Side-chain replacements in a minibinder for the response regulator of RpoS

The starting design is a 65-residue minibinder that lays two helices against its target, the response regulator of RpoS. All structures and binding effects here come from computation, not from experiment.

Target sequence: MKKLVILVDDDPVFRYISSKMIEKVRPDFKIISFSQGKVALDFLRENYADEHLYYILLDINMPIMDGWKFLEAIEKIDFIKTEKVSIHIVSSSVDDSDIEKSKKYDLVQGFLHKPLSADRIKSIII

Starting design: PTLEEQILEAGKEYLVRLAQFGAAEIRLHAAGGKDPGLIRDYERAERKYRKIAAKIAALLIKLAQ

Structure prediction before any mutation:
């Protein structure tokens, strides 16, 4: 069984620094990052395996395919299972309407403000 | 130090500034968005965050070459 962290965020600085921190905190997990939601979805369609656990850290404020469009698309993929895939939205925004909107998606397990702390990583990536 | 070591060292400050910027935004929002002191705090935190982020972005471009 592999445990994978998928970081989807268009900010190259955040992706690089967060990936390095996650590698340090959870060296037993494989870390994969994408700058675009569409590329991350294509990866999942092509590489999803039922014996894996997927922890997706999703930025909602991305150009082209924002995080909400990503959530709508992944919820429609029949082979994606809630017991195998969890999504945490990671946002620099404090908009309460985003928190309420996130509750509509079964795969979403939480809403986090940037940055990701080591303690928070340990609590959500098990 | 290597370029990667410089990026990771700067990354420590980056995480601090990102956290401070986020906290300043939360405080300003909770107060209704118009408190002049909280606006100044927010703007200061944003400036410091953007400065360190720009430094790391430049280093990442250099690393890719």
């Amino acid at each position: 069984m592999k445990k994978l962290v998928i970081l989807v965020d268009d900010d190259p600085v955040f992706r690089y620094i967060s990936s390095k921190m996650i590698e340090k905190v959870r060296p037993d997990f494989k870390i994969i990052s994408f700058s675009q939601g569409k590329v991350a979805l294509d990866f999942l369609r092509e590489n999803y395996a039922d014996e894996h656990l997927y922890y997706i850290l999703l930025d909602i404020n991305m150009p082209i395919m924002d995080g909400w469009k990503f959530l709508e698309a992944i919820e429609k993929i029949d082979f994606i299972k809630t017991e195998k895939v969890s999504i945490h939205i990671v946002s620099s925004s404090v908009d309460d309407s985003d928190i309420e909107k996130s509750k509509k998606y079964d795969l979403v397990q939480g809403f986090l403000h940037k940055p990701l702390s080591a303690d928070r990583i340990k609590s959500i990536i098990i | 130090p290597t370029l990667e070591e410089q990026i990771l060292e700067a990354g420590k400050e980056y995480l601090v500034r990102l956290a401070q910027f986020g906290a300043a935004e939360i405080r300003l929002h909770a107060a209704g968005g118009k408190d002049p002191g909280l606006i100044r705090d927010y703007e200061r935190a944003e400036r410091k965050y953007r400065k360190i982020a720009a430094k790391i972005a430049a280093l990442l471009i250099k690393l890719a070459q």

Along the binder's first helix, I7, L8, Y14 and L15 meet a target helix bearing V13, F14, Y16, I17 and K20. Binder L18 and A19 reach the target loop around P115, while E25, I26 and H29 gather at another around V94. From the second helix, I56, L60 and L63 cover target V13 and Y16. Each mutant is made from, and compared with, the incumbent, the best design so far.

The first mutant combines I26L and L60Y, and is predicted to bind far worse. Binder I26 rests on target V94 and H113, and L60 on target V13 and Y16, but the mutant has no reliable placement. Altered branching or added aromatic bulk could spoil the fit; the pair cannot tell us which.

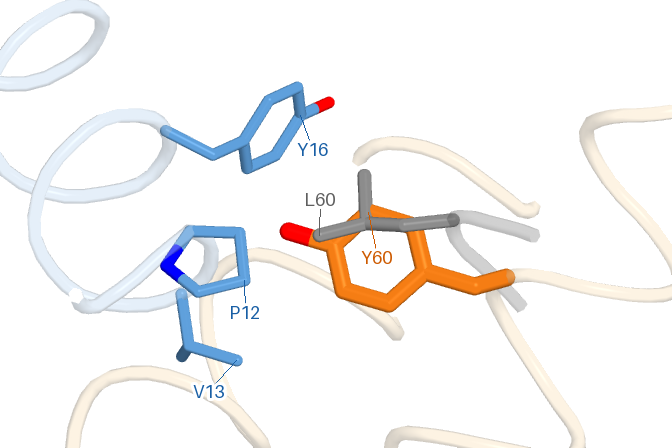
L60Y beside target P12, V13 and Y16, with the old side chain gray, the new one orange and target residues blue. Each close-up shows one of several predicted models, with close polar atoms joined by dashes; only those that persist from model to model count as bonds in the text.

With I7V, predicted binding is greatly reduced. The shorter valine still touches target Y16, but the binder shifts: its L18 leaves target F14 and K114, and its Y14 trades target I17 for a hydrogen bond to D11. Isoleucine's extra carbon may help seat the whole helix.

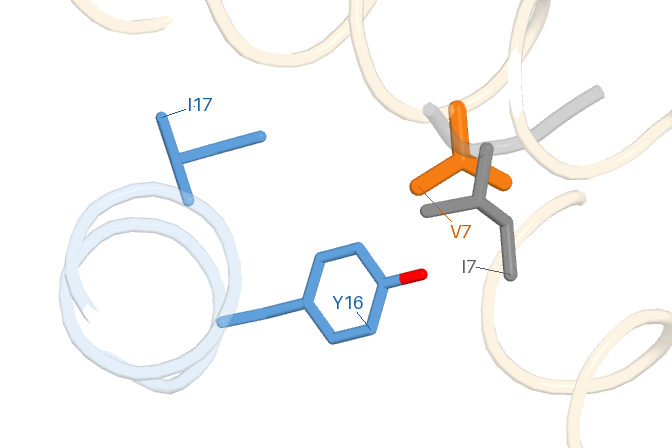
I7V with target Y16 and I17.

The pair E4F and Y14V is expected to hurt badly. Binder E4 only grazes target Y16, whereas Y14 spreads its ring over target V13, F14 and I17. The mutant cannot be positioned with confidence. Losing that ring is a plausible cause, though this pair does not isolate it.

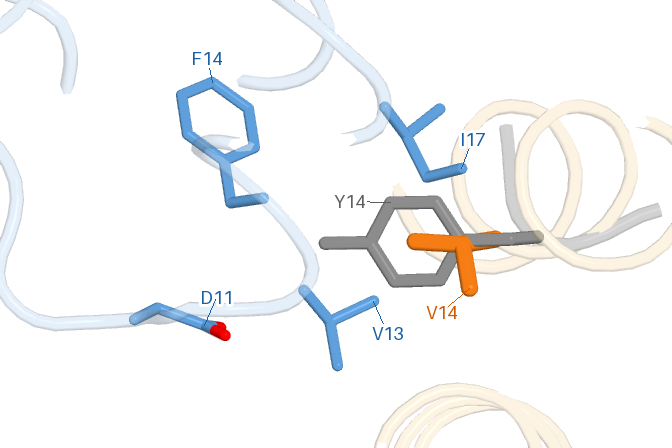
Y14V laid onto the earlier design's pose, with target D11, V13, F14 and I17.

E25M leaves predicted binding essentially unchanged, and the incumbent stays. Methionine lies against target V94 as glutamate does, suggesting that this contact uses the side chain's carbons and needs no negative charge.

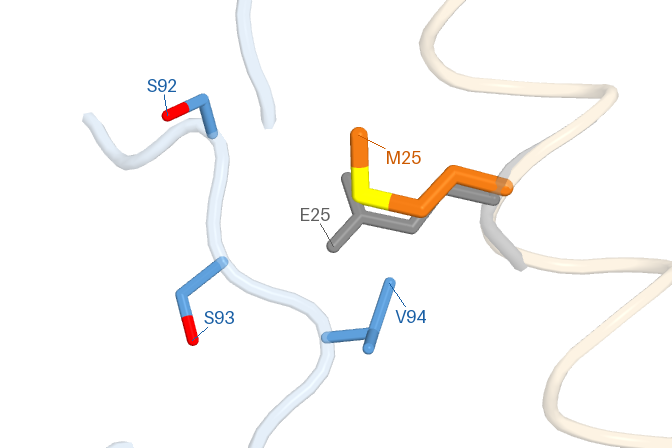
E25M near target S92, S93 and V94.

The L18E mutant is far inferior by the score. Binder L18 nestles among target F14, K114 and P115, and with glutamate no dependable complex emerges. The nearby lysine might seem to invite an acid, but burying a charge against phenylalanine and proline is probably too costly.

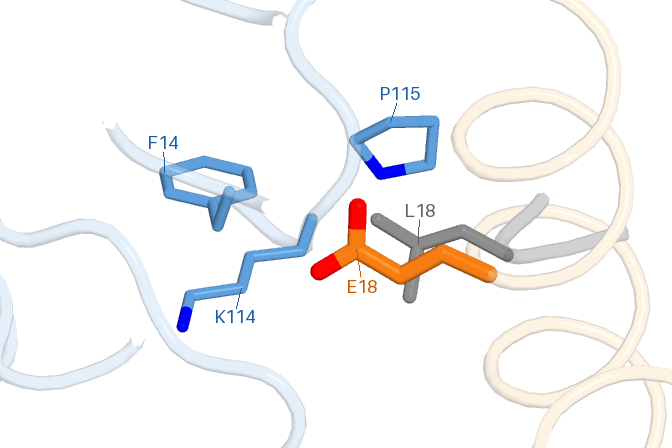
L18E laid onto the earlier design's pose, with target F14, K114 and P115.

Together, L18K and L60F are predicted to bind much worse. Binder K18 abandons the leucine's contacts for a salt bridge with target D11, while F60 stays on target V13 and Y16. The binder moves, lifting its A19 off target P115 and its H29 off target V94. The new ion pair apparently cannot repay the lost packing, though F60 may share the blame.

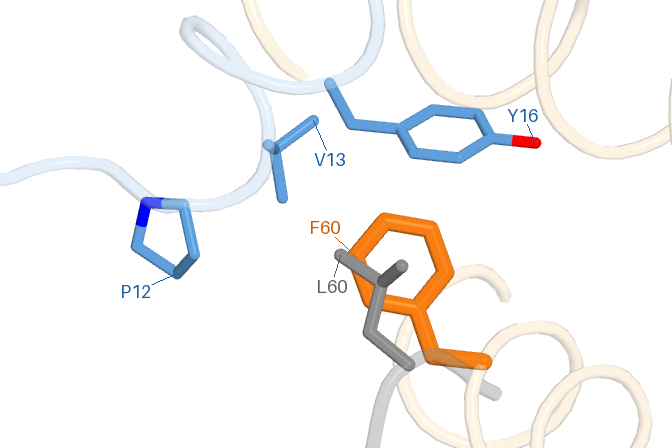
L60F with target P12, V13 and Y16.

Combining L18A with A19E sharply reduces predicted binding. Both original residues touch target P115, and the mutant's position is uncertain. Alanine removes most of leucine's nonpolar surface and glutamate brings charge beside the proline, so either could be responsible.

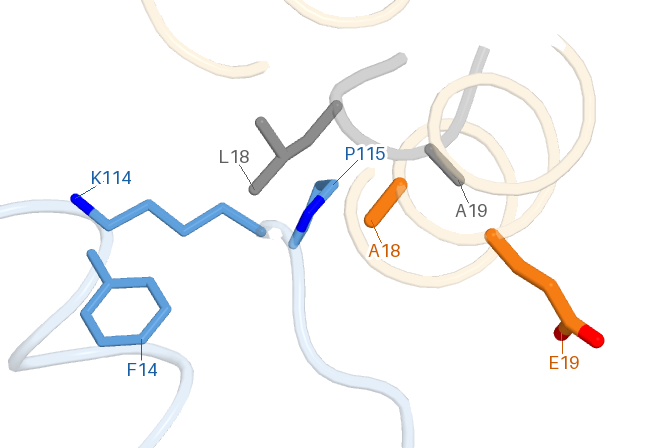
L18A and A19E near target F14, K114 and P115.

E25W with I56V is expected to hurt greatly. In the incumbent, E25 touches target V94 and I56 touches target V13; the mutant finds no convincing fit. Tryptophan may crowd the loop, or valine may fall short of the helix.

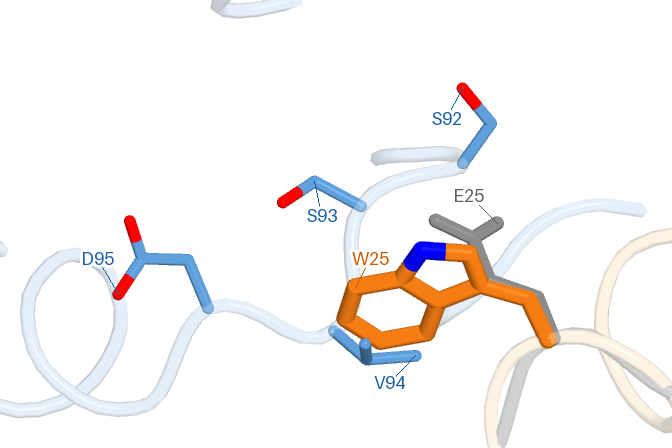
E25W laid onto the earlier design's pose, with target S92, S93, V94 and D95.

The mutant carrying E25K and H29K is much inferior by the score. Both positions give up packing against target V94: binder K25 has no lasting partner, and K29 forms a salt bridge with target D95. Binder Y14 and A19 also lose target I17 and P115, respectively. Although other contacts appear, they seem a poor exchange for this packing.

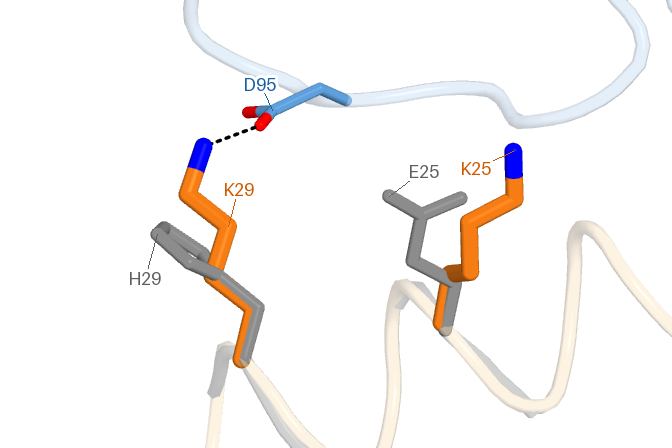
E25K and H29K near target D95, with the old binder laid onto the new pose.

L8Y is predicted to bind far worse. Binder L8 leans on target K20, presumably along the lysine's hydrocarbon stem. With tyrosine the model settles on no trustworthy arrangement, perhaps because a broad, rigid ring fits poorly there.

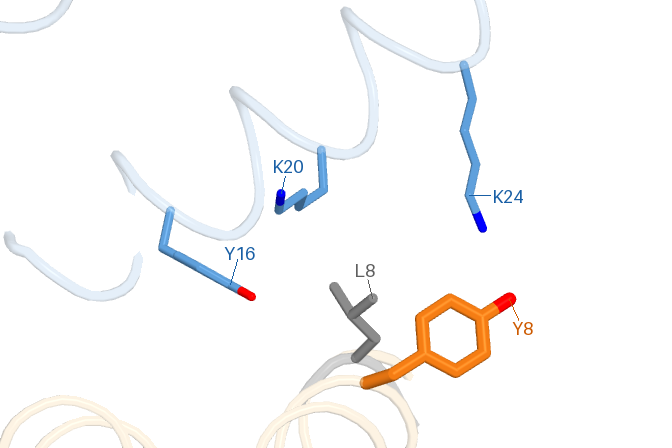
L8Y with target Y16, K20 and K24.

With L18W, predicted binding is severely reduced. Leucine's contacts with target F14, K114 and P115 give way to an ill-defined complex. Tryptophan is largely nonpolar, so this site appears to select for size and shape as well.

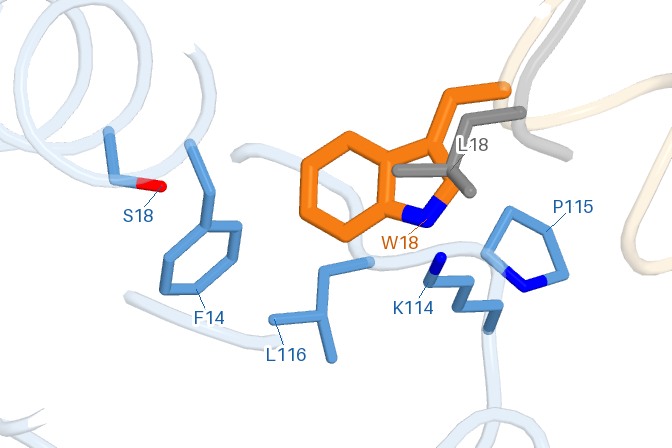
L18W among target F14, S18, K114, P115 and L116.

The replacement L18D is expected to hurt a great deal. No secure binding mode is found. Aspartate is short and charged, so it probably covers less of target F14 and P115 than leucine does, while paying to shed its water.

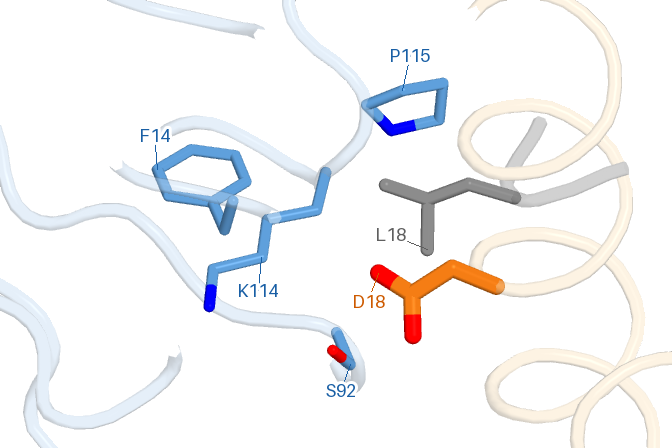
L18D near target F14, S92, K114 and P115.

Pairing E25K with L63M improves predicted binding, and this mutant becomes the incumbent. Binder K25 keeps the contact with target V94 and adds a hydrogen bond to the backbone of target S92, roles that suit a hydrocarbon stem tipped with an amine. Binder M63 takes over leucine's contact with target Y16. Neither replacement can be credited alone. Notice that K25 lacks these contacts when paired with H29K, so its behavior seems to depend on context.

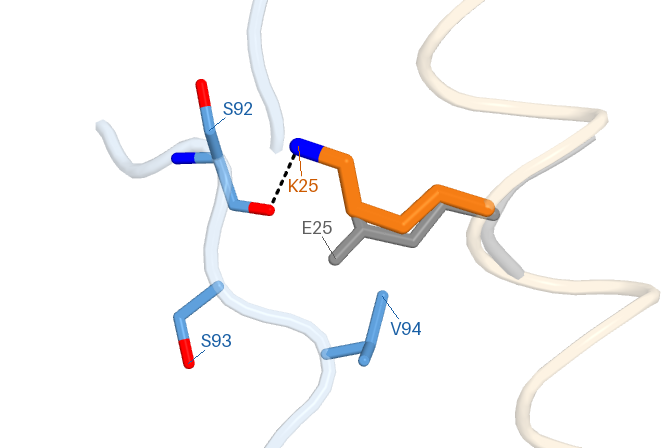
E25K beside target S92, S93 and V94.

On this background, Y14W with H29F is predicted to bind worse. Binder W14 still covers target V13, F14 and I17, and F29 still meets target V94. Their neighbors adjust, however: binder L15 moves from target I17 to M21 and P115, and binder L18 loses target F14. The larger rings may keep their own partners at the expense of surrounding packing.

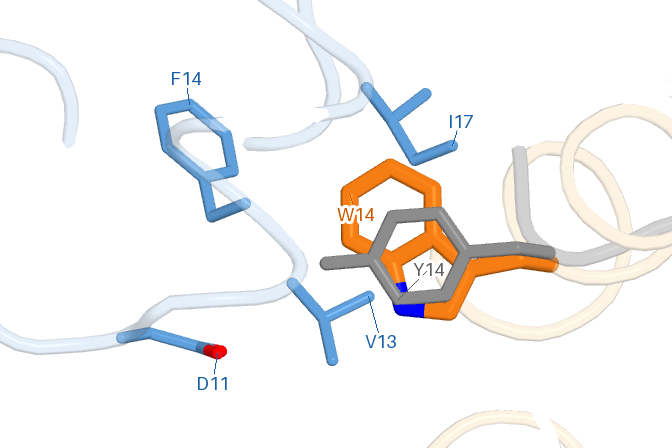
Y14W with target D11, V13, F14 and I17.

L8M with K25H comes out about level by the score, so neither is kept. Flexible methionine preserves the contact with target K20. Histidine stays on target V94 without the bond to S92, and binder E4 loses a hydrogen bond to target Y16. The contacts do not explain why these losses cost so little.

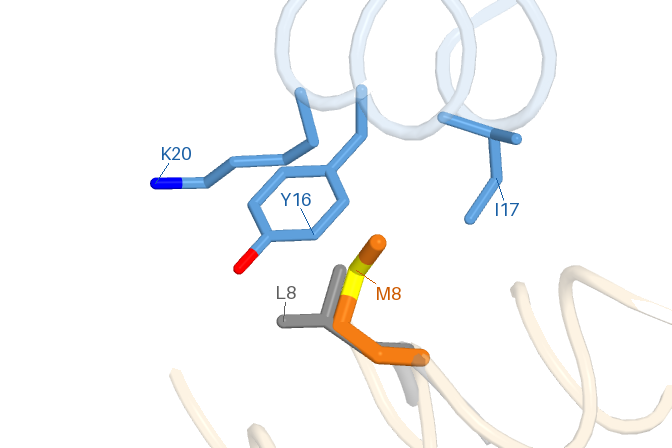
L8M near target Y16, I17 and K20.

Y14V on its own greatly reduces predicted binding. As when it accompanies E4F, the binder cannot be placed reliably, and now the valine alone is sufficient. It is probably too small to span target V13, F14 and I17 as tyrosine does, and its branching is less favorable in a helix.

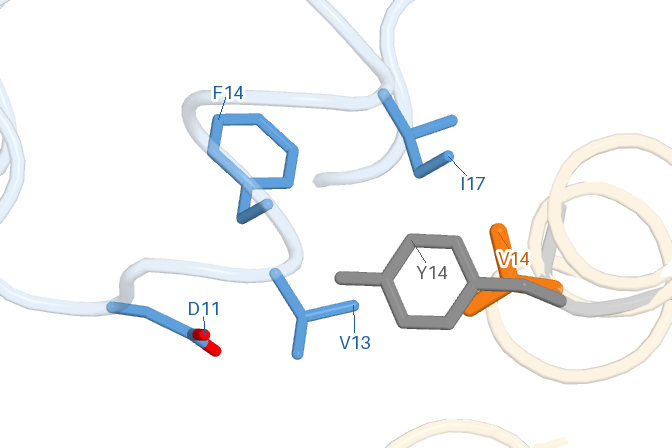
Y14V laid onto the earlier design's pose, beside target D11, V13, F14 and I17.

The A53H mutant is superior by the score and becomes the incumbent. On the binder's second helix, A53 scarcely reaches target V13. Histidine packs against target V13 and D11 and hydrogen-bonds to the latter, while binder H29 gains a hydrogen bond to the backbone of target V94. A polar ring seems well suited to this spot, where an acidic loop residue adjoins a nonpolar helix face.

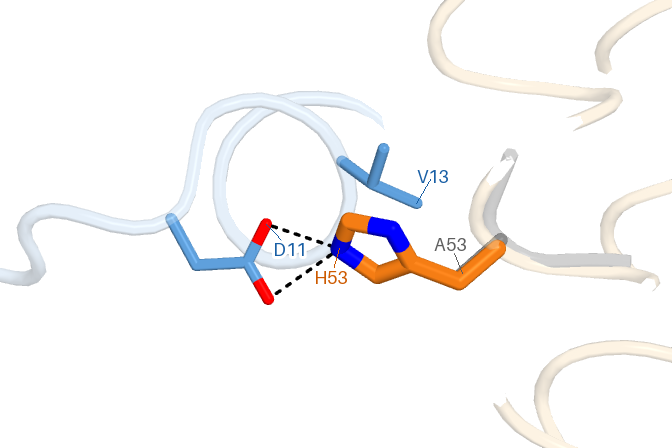
A53H with target D11 and V13.

The best design overall carries E25K, A53H and L63M. It is predicted to bind far better than the start, and its interface is modelled with confidence.

Final design: PTLEEQILEAGKEYLVRLAQFGAAKIRLHAAGGKDPGLIRDYERAERKYRKIHAKIAALLIKMAQ

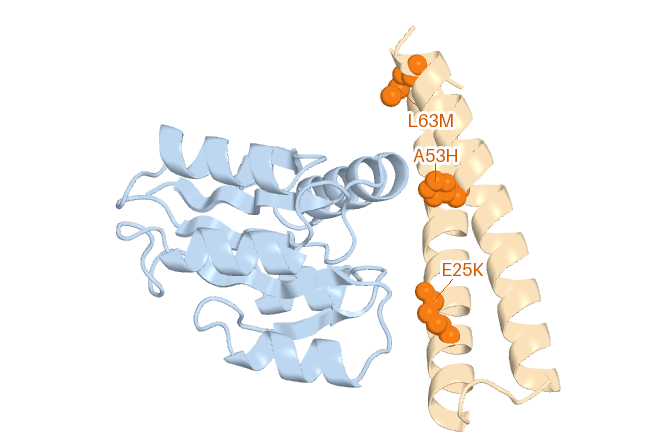
The final complex, with the target pale blue, the binder pale orange and side chains that differ from the start as orange spheres.

For this target, the predictions favor a closely fitted nonpolar core: binder tyrosine 14 across target V13, F14 and I17, leucine 18 against target F14, K114 and P115, and isoleucine 7 on target Y16. Binder position 8 suits leucine, or perhaps methionine, against target K20, while binder I56, L60 and M63 complete the cover over the target helix. At the edges, they favor polar side chains that pack as well as hydrogen-bond: binder H53 at target D11, and binder K25 and H29 along the target's S92 to V94 loop, with position 25 fairly tolerant. They argue against shrinking binder positions 7 or 14, placing large rings at 8 or 18, putting charge at 18, and gaining a salt bridge at the price of existing packing.